Student: The target is ribose 1,5-bisphosphate phosphokinase from Aestuariispira, possibly one domain of it, with this sequence: MTQQQEGTLVLVVGPSGSGKDSLIRAVRERLAGDSRFHFAKRVITRAEHDGIEDHIHTTMDGFQLSEEGNAFLLHWHAHGHAYGIPGHIRHVLEMGQHVIVNVSRGVIEQAMAQYGHVRVIAVQASLETAFKRLKERGRESEEEIAQRLKRYDFPIPAIANVFQVDNDGSFDDAVTCFTEFLFELA
The starting binder, a 65-residue miniprotein, is: MRLTPEELYELLAPHVPPEERPYLRAFIESRGGPPFDRRIVLALAVIFAGGDPEPVREALRRRRR

Here is the predicted structure of the unmutated complex.
């Protein structure tokens, strides 16, 4: 009888300007059709204009319905908004799929308390690269970006099993590094 | 009101994209058993039915007539 190993919950963290979301999208595209991996959607209360994000938007009242019904695996609040990872992700993991999801670093301890196979990918970029990326997106002035980056320190809990992805150089190298890490999860 | 797993699936599935329906069924099965009440129905509607529970809330009202 072949014993099926449970999947790994891969938490992707990183500060603003690290290129985390672009990296996840590129890795998802490279792994399209590979049934070993599941890229989870978040439930988010912040409105998004384009509607192209791979997430579920709801109101704070809607979010509270799911929270009170214990329908989240993980949930957190930040800056007046709420974020949740759907509870069915536990079943995906139990069936042996690896799950990749973008989360706040503040969720790492909560996740490790609830599930035994957690890995963290920390996406890193220099302050200079982060500034350039935020400037290129065009949402903020250079003064606003500089103010936002004054606290570009991103400590991660020491007990977390962290894999660093350097996104300060070649984007393709970062995608490859991330993808190779995922392939090693078995 | 209390639904069986199949009744819950049948109530929610019309509001869930076809590619997401296997996840809905798996989640219902993973909760360990019925009965499911209105609170659970609406909690799942937010997650599986695109973030807006109102179409499911209306469908639930129709079942009670």
């Amino acid at each position: 009888m072949t014993q099926q190993q449970e999947g790994t919950l891969v938490l992707v963290v990183g500060p603003s300007g690290s290129g985390k979301d672009s990296l996840i999208r590129a890795v998802r595209e490279r792994l399209a059709g590979d049934s070993r991996f599941h890229f989870a959607k978040r439930v988010i209360t912040r409105a998004e204009h384009d509607g192209i994000e791979d997430h579920i938007h709801t109101t704070m009242d809607g979010f509270q319905l799911s929270e009170e019904g214990n329908a989240f695996l993980l949930h957190w609040h930040a800056h007046g908004h709420a974020y949740g990872i759907p509870g069915h992700i536990r079943h995906v993991l139990e069936m042996g799929q690896h799950v990749i999801v973008n989360v706040s670093r503040g969720v790492i301890e909560q996740a490790m308390a609830q599930y035994g196979h957690v890995r963290v990918i920390a996406v890193q970029a220099s302050l200079e690269t982060a500034f350039k990326r935020l400037k290129e997106r065009g949402r903020e002035s250079e003064e606003e970006i500089a103010q936002r980056l004054k606290r570009y320190d991103f400590p991660i809990p020491a007990i977390a099993n962290v894999f660093q992805v350097d996104n300060d150089g070649s984007f393709d190298d970062a995608v490859t590094c991330f993808t190779e890490f995922l392939f090693e999860l078995a | 009101m209390r639904l069986t797993p199949e009744e819950l699936y049948e109530l929610l599935a019309p509001h869930v994209p076809p590619e997401e329906r296997p996840y809905l069924r798996a989640f219902i099965e993973s909760r360990g058993g019925p009965p499911f009440d209105r609170r659970i129905v609406l909690a799942l509607a937010v997650i599986f039915a695109g973030g807006d529970p109102e179409p499911v809330r209306e469908a639930l009202r129709r079942r009670r007539r």
Where do the two meet?

Tutor: First, a caution: the structures and the binding outcomes we discuss are all computed, and none has been measured. In the model, binder helices 2 and 3 do most of the work. On helix 2, Glu20 forms a salt bridge with target Lys41, Tyr23 hydrogen-bonds to target His38 and also rests on His88 and Val92, Ala26 sits against His91, and Phe27 covers Gly87 and His88. Just after it, Arg31 hydrogen-bonds to the backbone of target Gly69. On helix 3, Arg39 and Ile40 lie by Gly69, with Arg39 also beside Glu68. Leu42 meets Leu65, and Ala43 nestles against Ser66 and Gly69, its backbone hydrogen-bonding to Ser66. Val46 touches Thr58, Gly62 and Leu65, Ile47 fills in among Ser66, Ala71, Phe72 and Pro86, and Phe48 leans on His88. Beyond the helix, the backbone of Gly51 bonds to Thr58, and Pro53 meets Leu65.

Student: Take the loop after helix 3. What does asparagine in place of Gly50 do to predicted binding?

Tutor: Gly50 makes only slight contact with target Ile56 and His57. The replacement is predicted to leave binding about unchanged, so the starting design remains the incumbent. Asn50 has the same faint contact with the same two residues. Presumably a polar side chain at this edge has little to gain or lose.

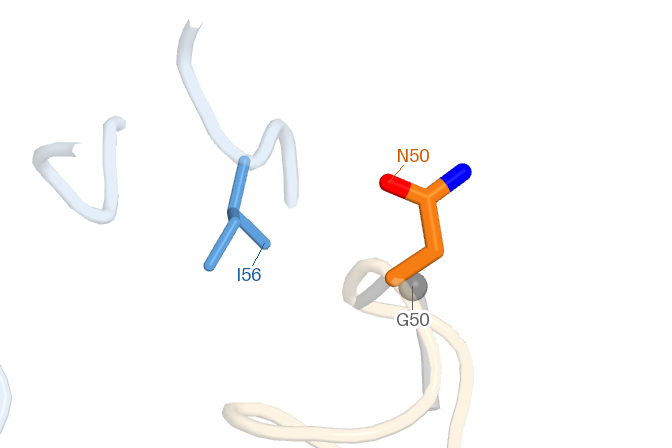
Asparagine in place of Gly50, with the old side chain in gray, the new one in orange and target Ile56 in blue. Here and below, any dashes link polar atoms that lie close in one sampled model; some don't hold up in repeat predictions, and the text doesn't count them.

Student: Next, threonine in place of Ala43, the helix 3 residue against target Ser66 and Gly69. Would one anticipate weaker binding than the incumbent's?

Tutor: Yes, much weaker binding is predicted, and the incumbent stays. The model no longer places the binder reliably, so there are no new contacts to interpret. A likely reason is size: threonine is bulkier than alanine, and this spot lies close to the target.

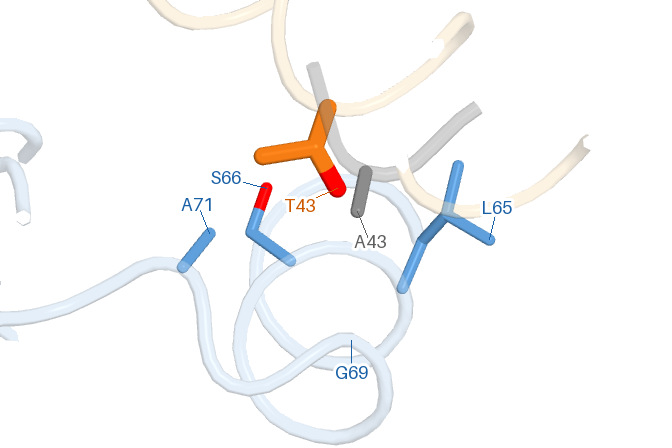
Threonine in place of Ala43, with target Leu65, Ser66, Gly69 and Ala71.

Student: Phe48 leans on target His88. Does leucine in place of Phe48 leave the design better or worse than the incumbent?

Tutor: Far worse, by prediction, and the design is not carried forward. Its bound arrangement can't be trusted either. Leucine is greasy but has no aromatic ring, so the loss may reflect how well a ring suits the histidine.

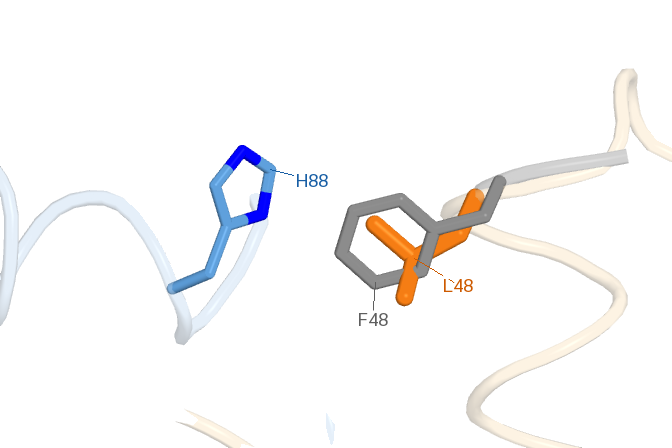
Leucine in place of Phe48, with target His88.

Student: On helix 2, Phe27 covers target Gly87 and His88. Does glutamine in place of Phe27 improve the predicted affinity?

Tutor: Yes, affinity is predicted to improve, and this design becomes the incumbent. Gln27 still lies over Gly87 and His88, and its side chain now hydrogen-bonds to the backbone of target Ala71 and His88. Elsewhere, Ile40 loses its contact with Gly69. The gain probably comes from glutamine's polar end, which can pair with exposed backbone where phenylalanine cannot.

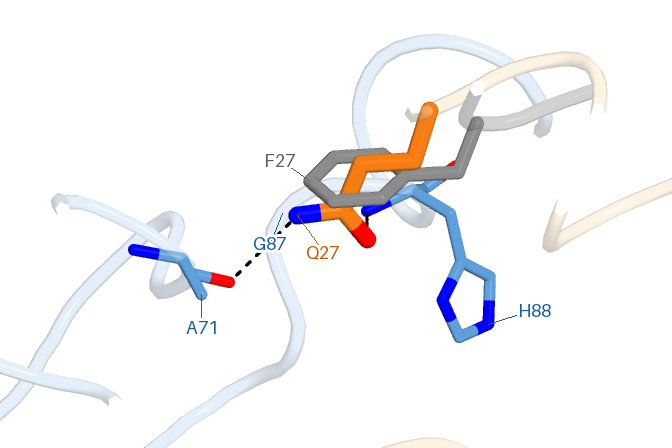
Glutamine in place of Phe27, with target Ala71, Gly87 and His88.

Student: Now two replacements together: tryptophan in place of Tyr23 and leucine in place of Ile47. Is the pair neutral for binding?

Tutor: Before the change, Tyr23 bonds to target His38 and rests on His88 and Val92, while Ile47 touches Ser66, Ala71, Phe72 and Pro86. The pair is predicted to be detrimental, plainly though not drastically, so the incumbent holds. Trp23 gives up the hydrogen bond but adds contact with His91. Leu47 loses Ser66 and keeps the rest, and Ile40 regains Gly69. Either lost contact could matter, and this design can't separate them.

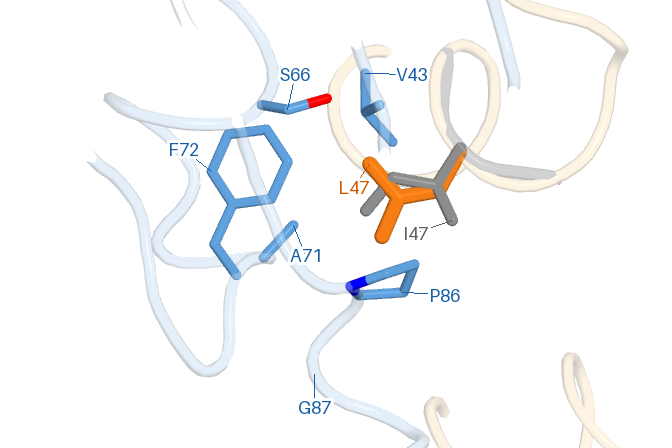
Leucine in place of Ile47, from the design that also changes Tyr23, with target Val43, Ser66, Ala71, Phe72, Pro86 and Gly87.

Student: Another pair on the incumbent: asparagine in place of Gln27, and again leucine in place of Ile47. Does it reduce the predicted affinity?

Tutor: Gln27 holds the backbone of Ala71 and His88 and covers Gly87 and His88; Ile47 has the four contacts just listed. Yes, affinity is predicted to fall, and by a large margin, so the incumbent stays. Asn27 only grazes Gly87 and His88, without the hydrogen bonds, and Leu47 again misses Ser66. Asparagine is one carbon shorter than glutamine, which may be why it falls short, though the blame is shared with position 47.

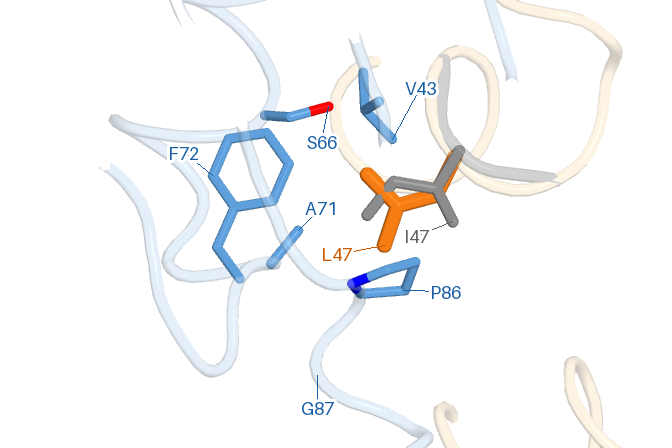
Leucine in place of Ile47, from the design that also changes Gln27, with target Val43, Ser66, Ala71, Phe72, Pro86 and Gly87.

Student: Return to asparagine in place of Gly50, this time with Gln27 present. What happens to predicted binding?

Tutor: Gly50 has the same slight contact with target Ile56 and His57 as before. Binding is predicted to be about level with the incumbent, which is kept. Asn50 touches those two residues just as lightly, consistent with a position that contributes little.

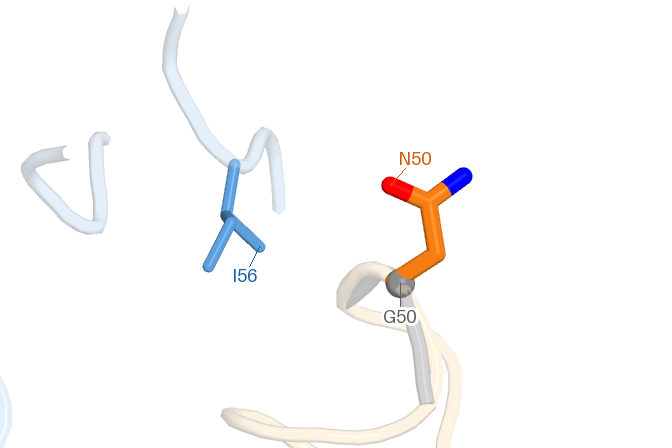
Asparagine in place of Gly50 in the Gln27 background, with target Ile56.

Student: Next, phenylalanine in place of Gln27 together with alanine in place of Val46. Should one anticipate weaker binding?

Tutor: Gln27 supplies its backbone hydrogen bonds, and Val46 touches target Thr58, Gly62 and Leu65. Yes, far weaker binding is predicted, and the incumbent remains. Phe27 covers Ala71, Gly87 and His88 but has no hydrogen bonds. Ala46 reaches only Gly62, and Leu42 loses Leu65. Alanine is probably too small to fill valine's place, but both changes cost contacts and the share of each is unknown.

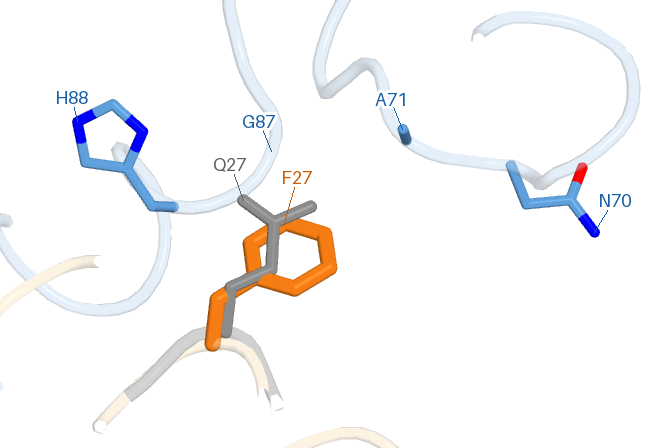
Phenylalanine in place of Gln27, from the design that also changes Val46, with target Asn70, Ala71, Gly87 and His88.

Student: Try tryptophan in place of Tyr23 with aspartate in place of Leu44. Better or worse than the incumbent?

Tutor: Tyr23 has its hydrogen bond to His38 and its contacts with His88 and Val92; Leu44, on helix 3, has only a faint contact with target Ala71. The prediction is better, and this design becomes the incumbent. Trp23 rests on His38, His88 and Val92 without the hydrogen bond, and Asp44 touches Ala71 as faintly as leucine did. Around them, Gln27 gains a bond to the backbone of Gly87, Glu29 meets His91 and Ile40 regains Gly69, while Arg31 loses a bond to the backbone of Asn70 and Leu42 loses Leu65. The contacts don't show which replacement deserves the credit.

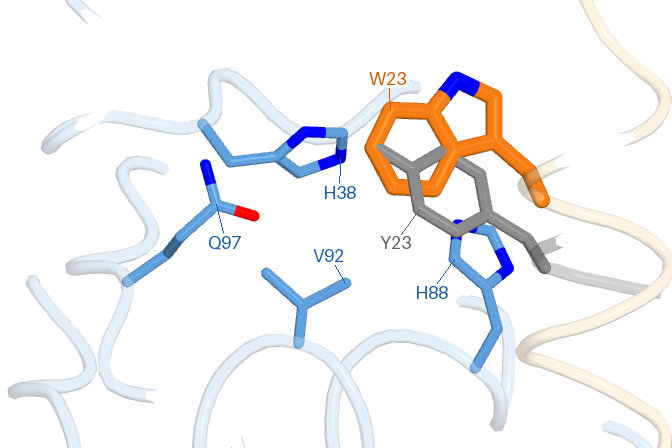
Tryptophan in place of Tyr23, from the design that also changes Leu44, with target His38, His88, Val92 and Gln97.

Student: Then isolate position 44: isoleucine in place of Asp44, which only grazes target Ala71. Does that improve the predicted affinity?

Tutor: No, affinity is predicted to drop sharply, and Asp44 stays. Ile44 has no steady contact with the target. Glu29 loses His91 and Ile40 loses Gly69, though Arg31 regains its bond to the backbone of Asn70. Such a faint contact at position 44 doesn't explain so large a fall.

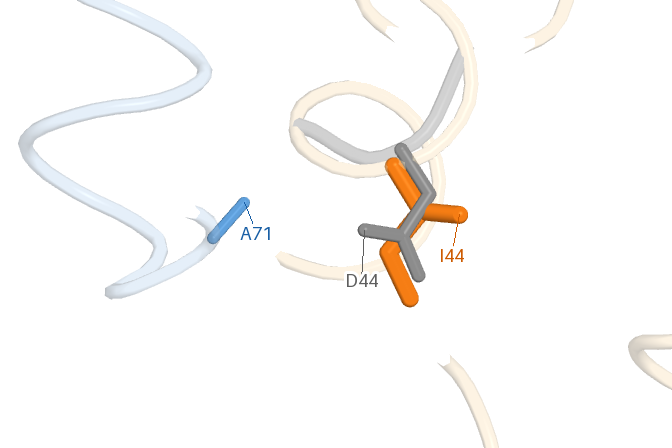
Isoleucine in place of Asp44, with target Ala71.

Student: Phe48 still leans on target His88. Is tyrosine in place of Phe48 a neutral change?

Tutor: No, it is predicted to be strongly detrimental, and the incumbent stands. The modelled complex is too uncertain to read contacts from. Tyrosine keeps the ring but adds a polar hydroxyl, so perhaps this place wants a ring that is wholly nonpolar.

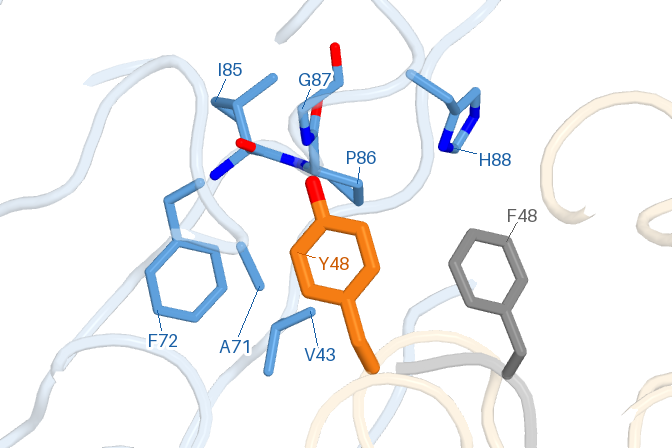
Tyrosine in place of Phe48, laid onto the earlier design's pose, with target Val43, Ala71, Phe72, Ile85, Pro86, Gly87 and His88.

Student: Two more together: isoleucine in place of Ser30 and leucine in place of Ala43. Do they reduce the predicted affinity?

Tutor: Ser30, on helix 2, lightly touches target Gly87 and His88, and Ala43 sits against Ser66 and Gly69. Yes, affinity is predicted to fall heavily, and the design is dropped. Neither new side chain can be placed with confidence. Leucine is much larger than alanine, so crowding at position 43 is a fair suspicion, but Ile30 may share the blame.

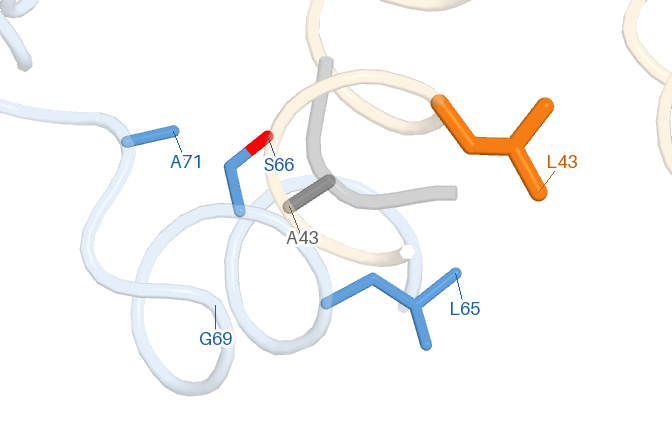
Leucine in place of Ala43, from the design that also changes Ser30, laid onto the earlier design's pose, with target Leu65, Ser66, Gly69 and Ala71.

Student: What do phenylalanine in place of Gln27 and glycine in place of Ser30 do to predicted binding?

Tutor: In the incumbent, Gln27 hydrogen-bonds to the backbone of target Ala71, Gly87 and His88, while Ser30 has its light contact with Gly87 and His88. The pair is predicted to impair binding badly, so the incumbent is retained. No dependable contacts emerge for the variant. Phenylalanine can't make glutamine's side-chain hydrogen bonds, which probably hurts; glycine's part is unresolved.

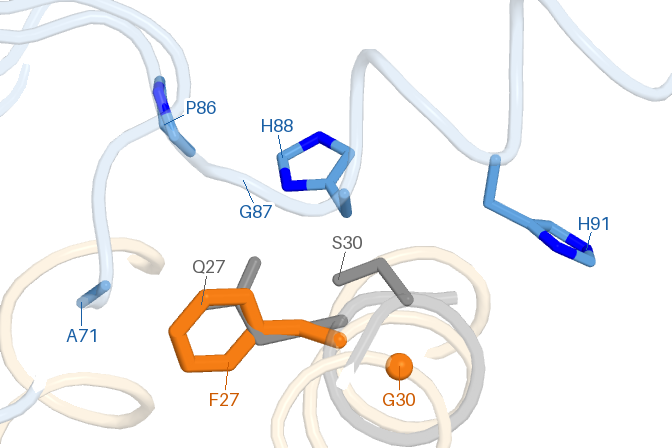
Phenylalanine in place of Gln27 and glycine in place of Ser30, laid onto the earlier design's pose, with target Ala71, Pro86, Gly87, His88 and His91.

Student: Consider tyrosine in place of Trp23 and glutamate in place of Ala26. Would one anticipate weaker binding than the incumbent's?

Tutor: Trp23 rests on target His38, His88 and Val92, and Ala26 on His91. Yes, much weaker binding is predicted, and the incumbent is kept. The binder's placement becomes unreliable. Glutamate brings bulk and charge where a small alanine sat, a plausible cause, but the change at position 23 can't be excluded.

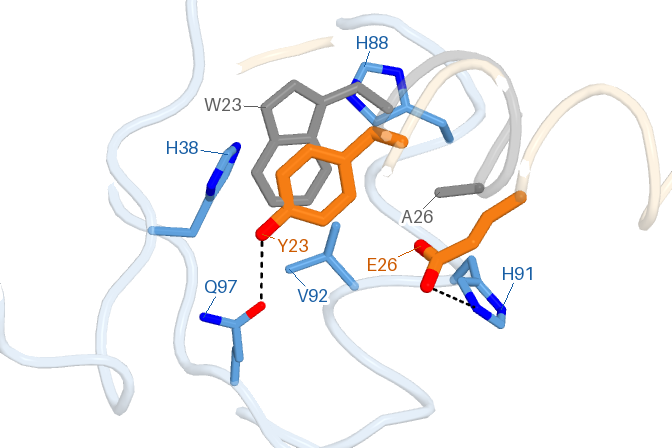
Tyrosine in place of Trp23 and glutamate in place of Ala26, with target His38, His88, His91, Val92 and Gln97.

Student: And phenylalanine in place of Arg39 with leucine in place of Ile47: better or worse?

Tutor: Arg39 lies along target Glu68 and Gly69, and Ile47 touches Ala71, Phe72 and Pro86. The prediction is far worse, and the incumbent is unchanged. The model offers no reliable view of the new contacts. Losing arginine's positive charge beside the target's negative Glu68 may contribute, but leucine changed at the same time.

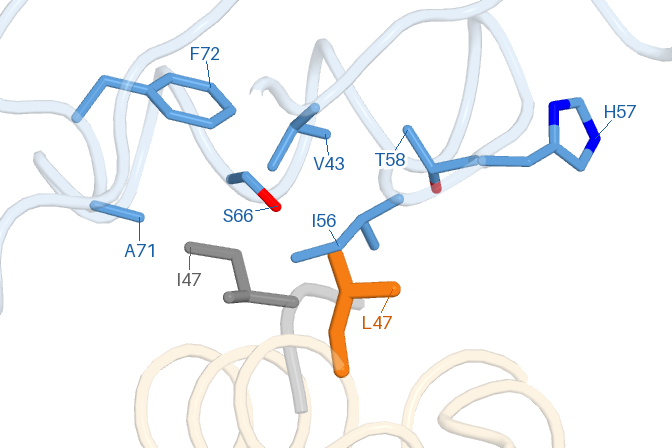
Leucine in place of Ile47, from the design that also changes Arg39, with target Val43, Ile56, His57, Thr58, Ser66, Ala71 and Phe72.

Student: So which design finishes best?

Tutor: The one with Trp23, Gln27 and Asp44, predicted to bind better than the starting design: MRLTPEELYELLAPHVPPEERPWLRAQIESRGGPPFDRRIVLADAVIFAGGDPEPVREALRRRRR

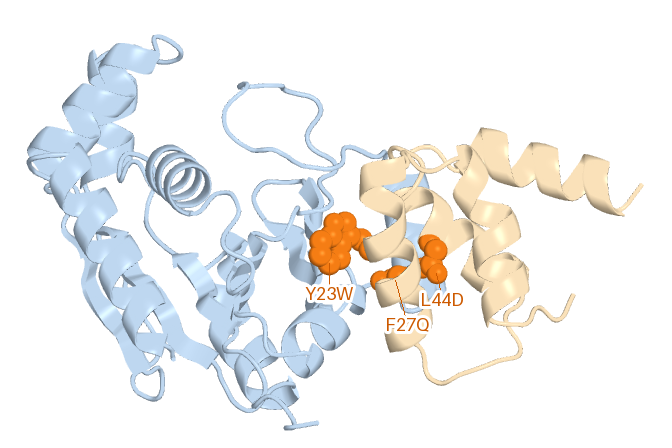
The whole final complex, with the target in pale blue, the binder in pale orange and the side chains that differ from the start as orange spheres.

Student: What does this target want from a binder?

Tutor: The predictions favor a helix 2 that offers a long polar side chain at position 27. Glutamine beat phenylalanine when changed alone, and both phenylalanine and asparagine lost there in company. They favor a broad aromatic at 23, with tryptophan or tyrosine both workable and the choice unsettled, because tryptophan was only ever tested alongside other changes. A small residue at 26 looks prudent.

On helix 3, they favor keeping alanine at 43, since threonine alone was costly, and phenylalanine at 48, since neither leucine nor tyrosine could stand in for it. Aspartate is strongly preferred to isoleucine at 44, for reasons the contacts don't show. Valine at 46, isoleucine at 47 and arginine at 39 are best kept, more tentatively, because their replacements were tested only in pairs. Position 50 tolerates glycine or asparagine.

What to avoid, then, is bulk at 43, a polar or non-aromatic side chain at 48, and giving up the hydrogen bonds to the target's backbone at 27.